Shaping a minibinder against an HNH endonuclease

The surface this binder covers on its target, an HNH endonuclease, is mostly helical, with hydrophobic side chains lying among lysines and arginines. The binder is a 66-residue helical miniprotein.

Target sequence: MATNTNKRVATKHIRDGIKSNYSKKDHCEICGTSDSLELHHYHTVSLLLKKYAKENGIPISTDEQVLAMRDDFYKAHWHELVEDTVTLCNGHHVKLHQIYSQEPDLSTASKQRRWVKIQRDRQGGTVEELPTSSGYDMTSLCNLMVEKVSLDRFKV

Starting binder: EEEIIELIDRIAIFMIDYYFAGNSEQFRRLYRIFRQLRREHPEAFREYFADDDFQERLIDEMIEQQ

Every structure and outcome here comes from computation, and no affinity has been measured. Each candidate is built from the best design so far, called the reference, and compared with it. All changes are made to the binder.

1. E3R and Q36E alter two charges. Binder Glu3, in helix 1, only grazes target Ser133, and Gln36, in helix 2, has no lasting contact. The candidate ranks about level with the reference, which stays. Neither new side chain holds on to the target, and the pose shifts, with binder Ile33 leaving target Leu141. Both positions seem peripheral in this design.

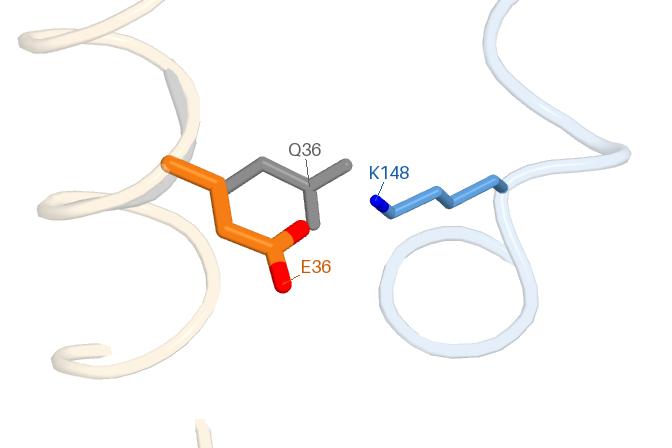
Q36E near target Lys148, with the old binder laid onto the new pose; in close-ups the old side chain is gray, the new one orange and target residues blue. Here and below, any dashes link polar atoms that lie close in one sampled model; the description keeps to bonds found in a majority of the models.

2. D17Q replaces an aspartate in helix 1 that hydrogen-bonds to target Gln119 and forms a salt bridge with Arg122. Predicted affinity decreases sharply, and no reliable pose emerges. Glutamine can still hydrogen-bond, but it is neutral and one carbon longer, so lost charge or altered reach could be responsible.

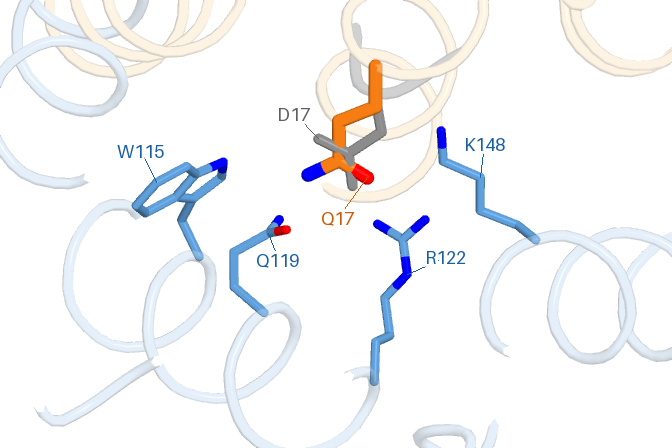
D17Q laid onto the earlier pose, with target Trp115, Gln119, Arg122 and Lys148.

3. E3V puts a small hydrophobic side chain where glutamate brushes target Ser133. The ranking hardly moves, and Glu3 is kept. Valine finds no steady partner, which suggests that this end of helix 1 contributes little to the interface.

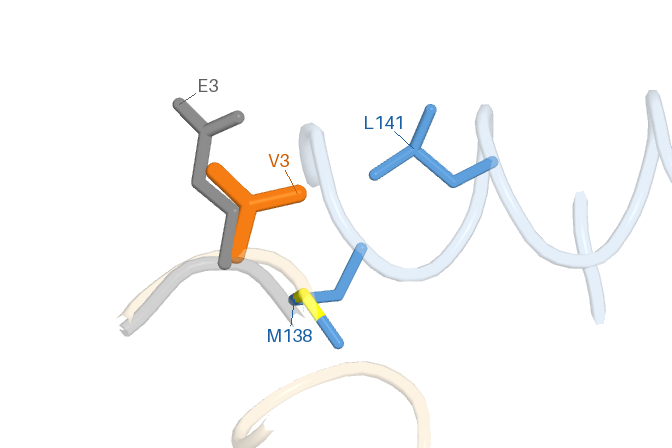
E3V with target Met138 and Leu141, the old binder laid onto the new pose.

4. I4F, L37K and F54N come together. Binder Ile4 and Leu37 make no stable target contact, while Phe54, in helix 4, rests against target Ile99, Tyr100 and Ser101. This candidate ranks far lower and cannot be placed with confidence. Lost aromatic packing is one possibility, but the other two changes could disturb the binder's own fold, so none can be singled out.

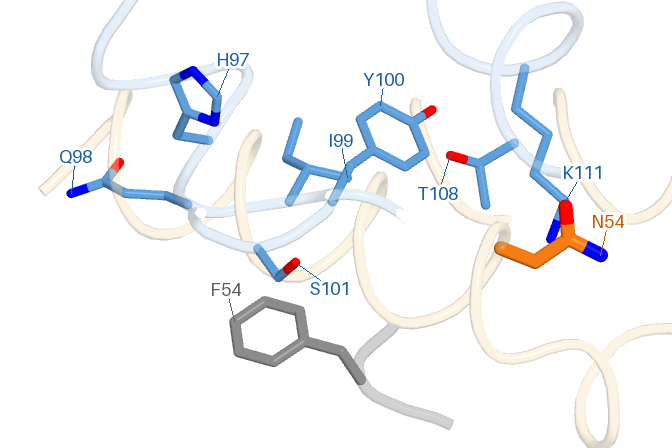
F54N laid onto the earlier pose, with target His97 through Ser101, Thr108 and Lys111.

5. E3R, I11L and Y48D are next. Binder Glu3 skims target Ser133, Ile11 has no regular partner, and Tyr48, in helix 3, lies against target Lys111 and makes a backbone hydrogen bond to it. Predicted affinity decreases steeply, leaving no trustworthy pose. E3R was tolerated earlier and I11L is conservative, so Y48D is the likeliest suspect. Aspartate complements lysine's charge but cannot offer a ring's broad packing surface.

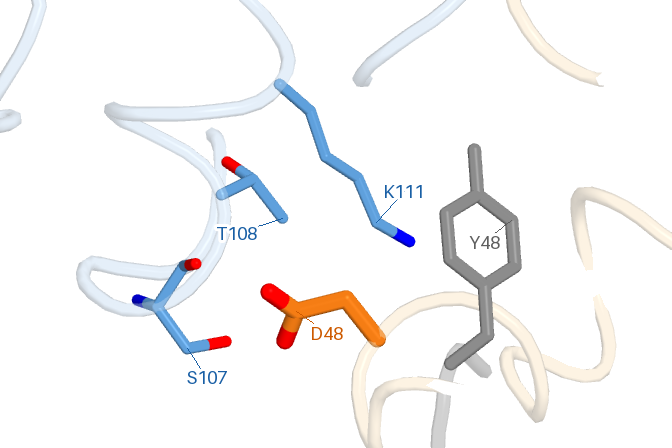
Y48D laid onto the earlier pose, with target Ser107, Thr108 and Lys111.

6. D51G removes a side chain with no steady target contact from the loop before binder helix 4. The candidate ranks higher and becomes the reference. Gly51 lightly touches target Asp105, Ser107 and Thr108, and binder Ile13 gains packing on Arg114. Glycine may let the loop settle closer, and it also removes a negative charge that could repel Asp105.

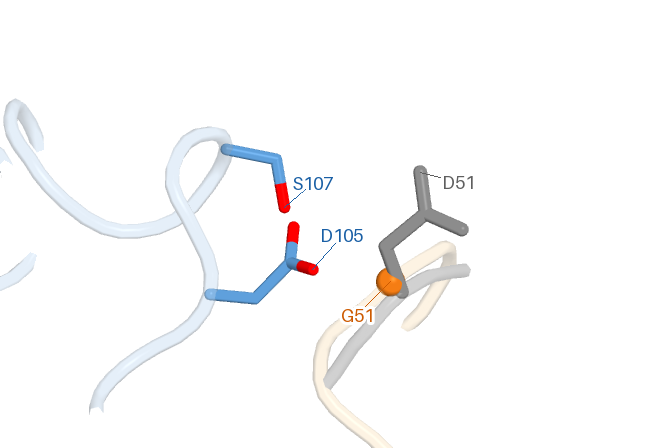
D51G beside target Asp105 and Ser107.

7. F14M, G51A and F54I alter three contact sites. Binder Phe14, in helix 1, leans on target Ile118, Arg122 and Met145; Gly51 grazes Asp105, Ser107 and Thr108; and Phe54 covers Ile99 through Ser101. The result ranks much lower, with no dependable pose. Removing two rings may cost packing, and even a methyl group might crowd the loop, but these effects cannot be separated.

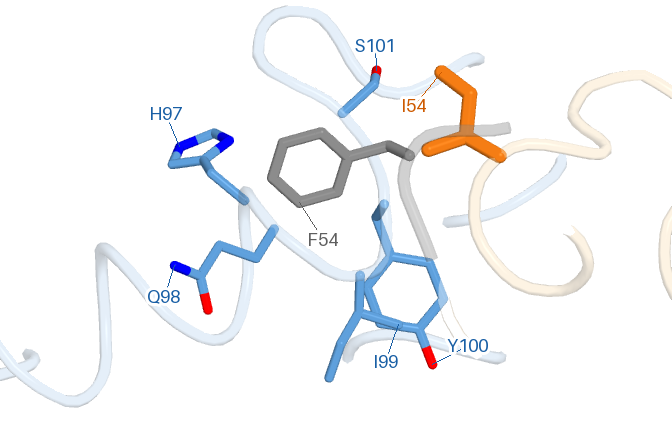
F54I with target His97 through Ser101.

8. R10I, I13L and F49Y are combined. Binder Arg10 forms a salt bridge with target Glu128, hydrogen-bonds to the Glu129 backbone and packs against Leu130 and Pro131, while sitting near the like-charged Arg114. Ile13 contacts target Arg114, Trp115 and Ile118, and Phe49 just reaches Lys111. Predicted affinity decreases by a wide margin. Ile10 now meets target Met145, while Leu13 and Tyr49 keep the old partners. In the shifted pose, binder Phe14 leaves Ile118, and binder Asp52 and Gln55 lose their polar bonds to Lys111. Those losses may outweigh the packing gained by binder Leu7 and Asp52, though which change causes them is unclear.

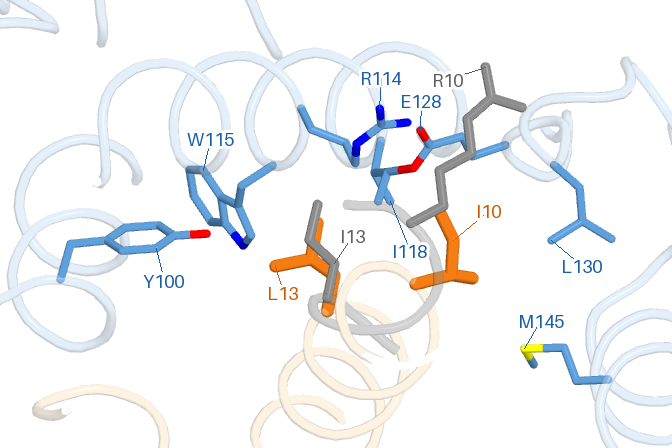
R10I and I13L with target Tyr100, Arg114, Trp115, Ile118, Glu128, Leu130 and Met145.

9. F20W enlarges a ring in helix 1 that barely reaches target Gln98, and E40M replaces a helix 2 glutamate that packs against and hydrogen-bonds to target Tyr136. Predicted affinity increases, and both changes enter the reference. Trp20 rests on Gln98 and Ile99, while Met40 has no steady contact. The pose shifts, bringing binder Ile11 onto target Leu130 and Phe14 onto Glu129, and moving Arg10 away from Arg114. The larger ring plausibly covers more nonpolar surface, although neither change is tested alone.

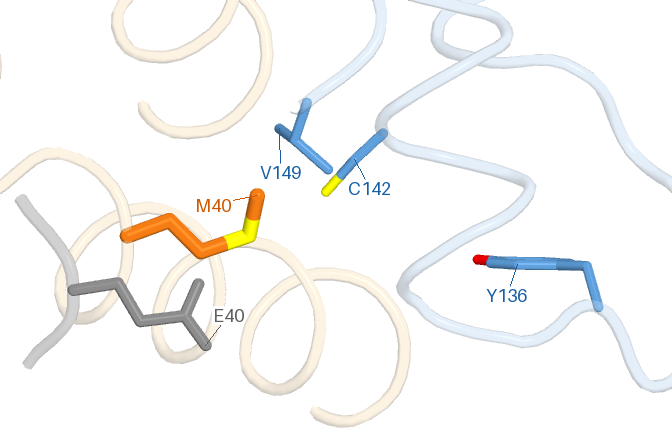
E40M with target Tyr136, Cys142 and Val149.

10. F14W and H41V follow. Binder Phe14 now contacts target Ile118, Arg122, Val127 and Glu129, and His41, in a loop, brushes Val149. The pair ranks well below the reference. Trp14 keeps Arg122 but trades its other partners for Glu128, Leu130 and Met138, and Val41 makes no lasting contact. As the pose shifts, binder Arg10 and Ile11 lose contacts too. Tryptophan may be too bulky to sit against Ile118, though H41V could contribute.

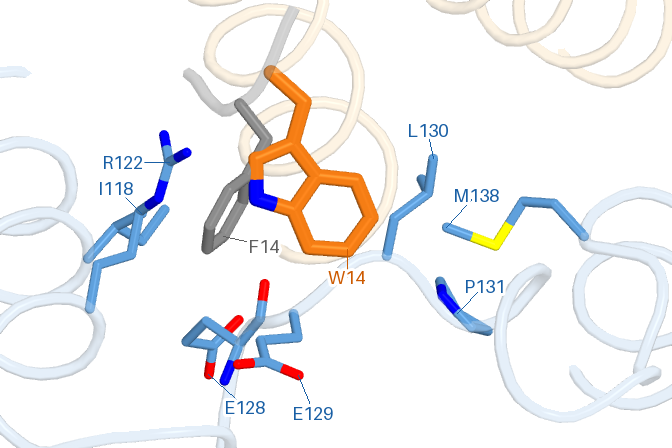
F14W with target Ile118, Arg122, Glu128 through Pro131 and Met138.

11. D17N swaps the acid for an amide of nearly the same size, where binder Asp17 hydrogen-bonds to target Gln119 and pairs with Arg122. Predicted affinity decreases greatly, and the pose becomes uncertain. With both glutamine and asparagine faring badly, extra length is an unlikely explanation. The negative charge facing Arg122 appears to be what matters.

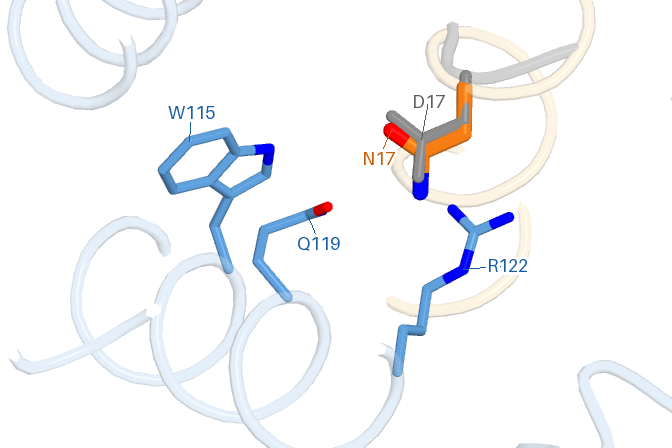
D17N laid onto the earlier pose, with target Trp115, Gln119 and Arg122.

12. R10I, F49W and F54N make up this candidate. Binder Arg10 hydrogen-bonds to the backbone of target Glu128 and Glu129, Phe49 grazes Lys111, and Phe54 lies on Ile99 through Ser101. It ranks higher, so all three are carried forward. Asn54 hydrogen-bonds to the backbone of target Gln98 and Ile99 and still touches Ser101. Ile10 only skims Arg114 and Ile118, and Trp49 remains a light contact for Lys111. The pose shifts away from target Glu129 and Leu130, while binder Gln55 gains a backbone-to-backbone hydrogen bond with Ile99, and binder Glu6 and Ile13 pack on Arg114. An amide suits exposed backbone, which may explain the gain. Yet R10I and F54N each appeared in a much lower-ranked candidate, so their value probably depends on the other residues present.

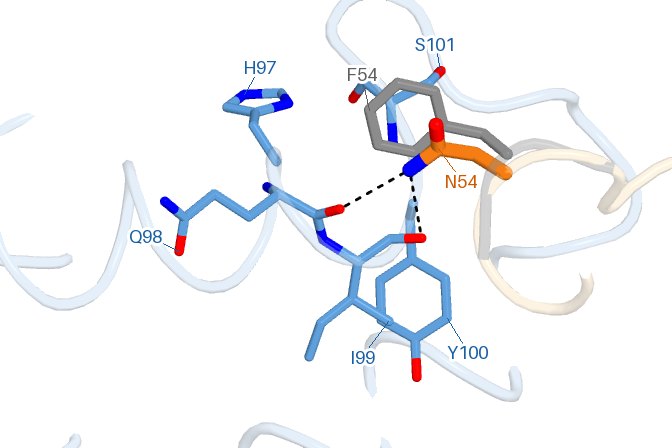
F54N with target His97 through Ser101.

13. L7E, I16V and D52V are tried together. In helix 1, Leu7 touches target Met145 and Ile16 touches Ile99; in the loop, Asp52 rests on target Thr108 and forms a salt bridge with Lys111. Predicted affinity decreases, and the reference stands. Glu7 keeps Met145 and adds a salt bridge to Lys148, and Val16 keeps Ile99. Val52 packs on Thr108 and Lys111 but cannot pair with a charge. Binder Gln55 also loses its hydrogen bond to Lys111, and Asp9 its packing on Arg114. The new salt bridge apparently fails to make up for these losses.

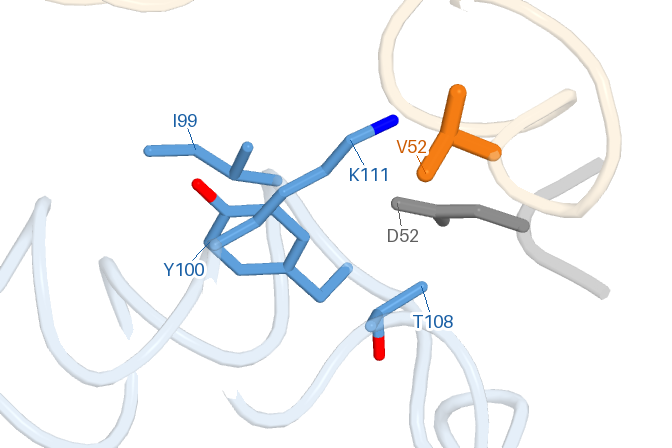
D52V with target Ile99, Tyr100, Thr108 and Lys111.

14. Q36W, G51P and N54Y each add bulk. Binder Gln36 now packs against target Val149, Gly51 sits lightly by Asp105, Ser107 and Thr108, and Asn54 bonds to the backbone of Gln98 and Ile99. The candidate ranks far lower and yields no credible pose. Proline restricts a loop's shape, and tyrosine is unlikely to reproduce asparagine's hydrogen bonds, but any of the three could be responsible.

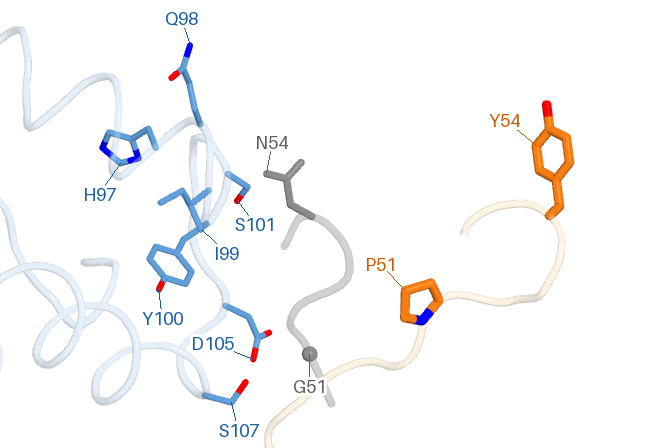
N54Y and G51P laid onto the earlier pose, with target His97 through Ser101, Asp105 and Ser107.

15. L58D puts an acid in helix 4, where leucine packs against target Ile99. Predicted affinity decreases heavily, and the binder has no well-defined placement. The likely cost is twofold: hydrophobic contact is lost, and a charge must shed water beside a nonpolar partner.

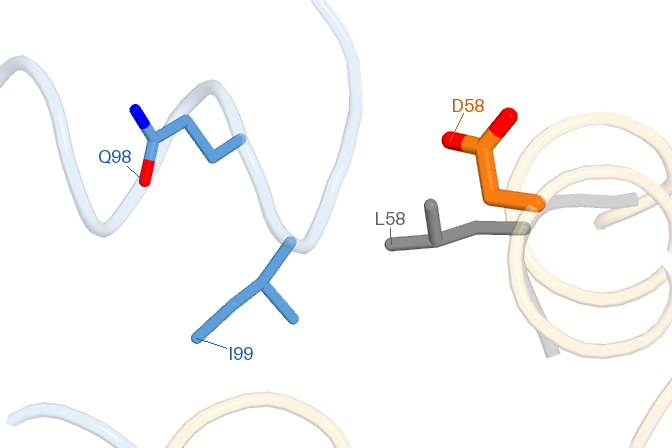
L58D with target Gln98 and Ile99.

16. F14Y adds a hydroxyl to the ring that lies on target Ile118, Arg122 and Met138. The ranking is essentially unchanged, so Phe14 stays. Tyr14 keeps Ile118 and Arg122 and exchanges Met138 for Leu130. A six-membered ring seems to fit here with or without the hydroxyl.

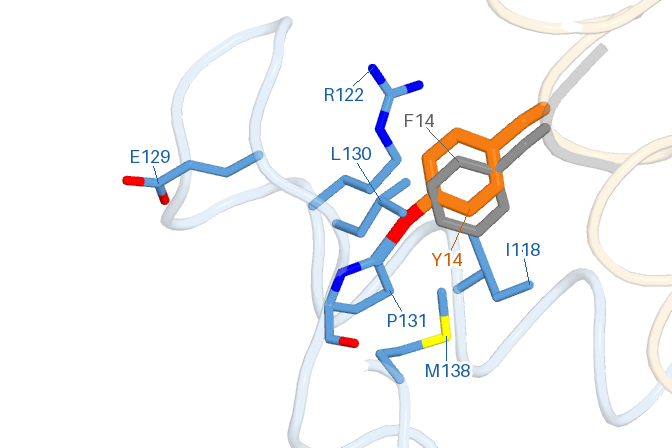
F14Y with target Ile118, Arg122, Glu129 through Pro131 and Met138.

The best design is candidate 12, which carries R10I, F20W, E40M, F49W, D51G and F54N. It ranks far higher than the starting binder, and its interface is predicted with confidence.

Final binder: EEEIIELIDIIAIFMIDYYWAGNSEQFRRLYRIFRQLRRMHPEAFREYWAGDDNQERLIDEMIEQQ

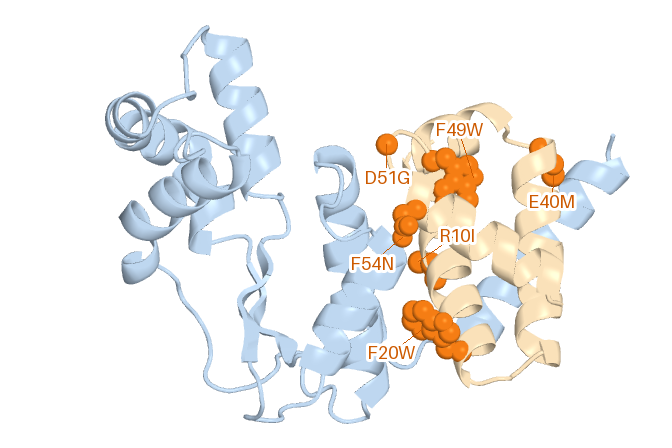
The final complex, with the target pale blue, the binder pale orange and side chains that differ from the start as orange spheres.

Against this target, the predictions most clearly favor aspartate at binder position 17, facing target Gln119 and Arg122, hydrophobic leucine at 58 against Ile99, and glycine at 51 beside Asp105 and Ser107. Avoid neutral amides at 17 and an acid at 58.

Helix 1 carries much of the remaining modelled interface. Binder Asp9 pairs with target Arg114, Ile13 covers Trp115 and Ile118, and phenylalanine or tyrosine at 14 lies on Ile118 and Arg122. Binder Ile16 and Trp20 help enclose target Ile99, while Asn54 and Gln55 bond to its backbone. Binder Tyr48, Asp52 and Gln55 surround target Lys111. Along helix 2, Ile33 meets target Cys142 and Val146, and Gln36 and Met40 meet Val149.

On the weaker evidence of combined changes, the predictions favor a large ring at 20, an aromatic at 48, an acid at 52 and asparagine at 54, and argue against tryptophan or methionine at 14 and alanine or proline at 51. Position 3 appears tolerant.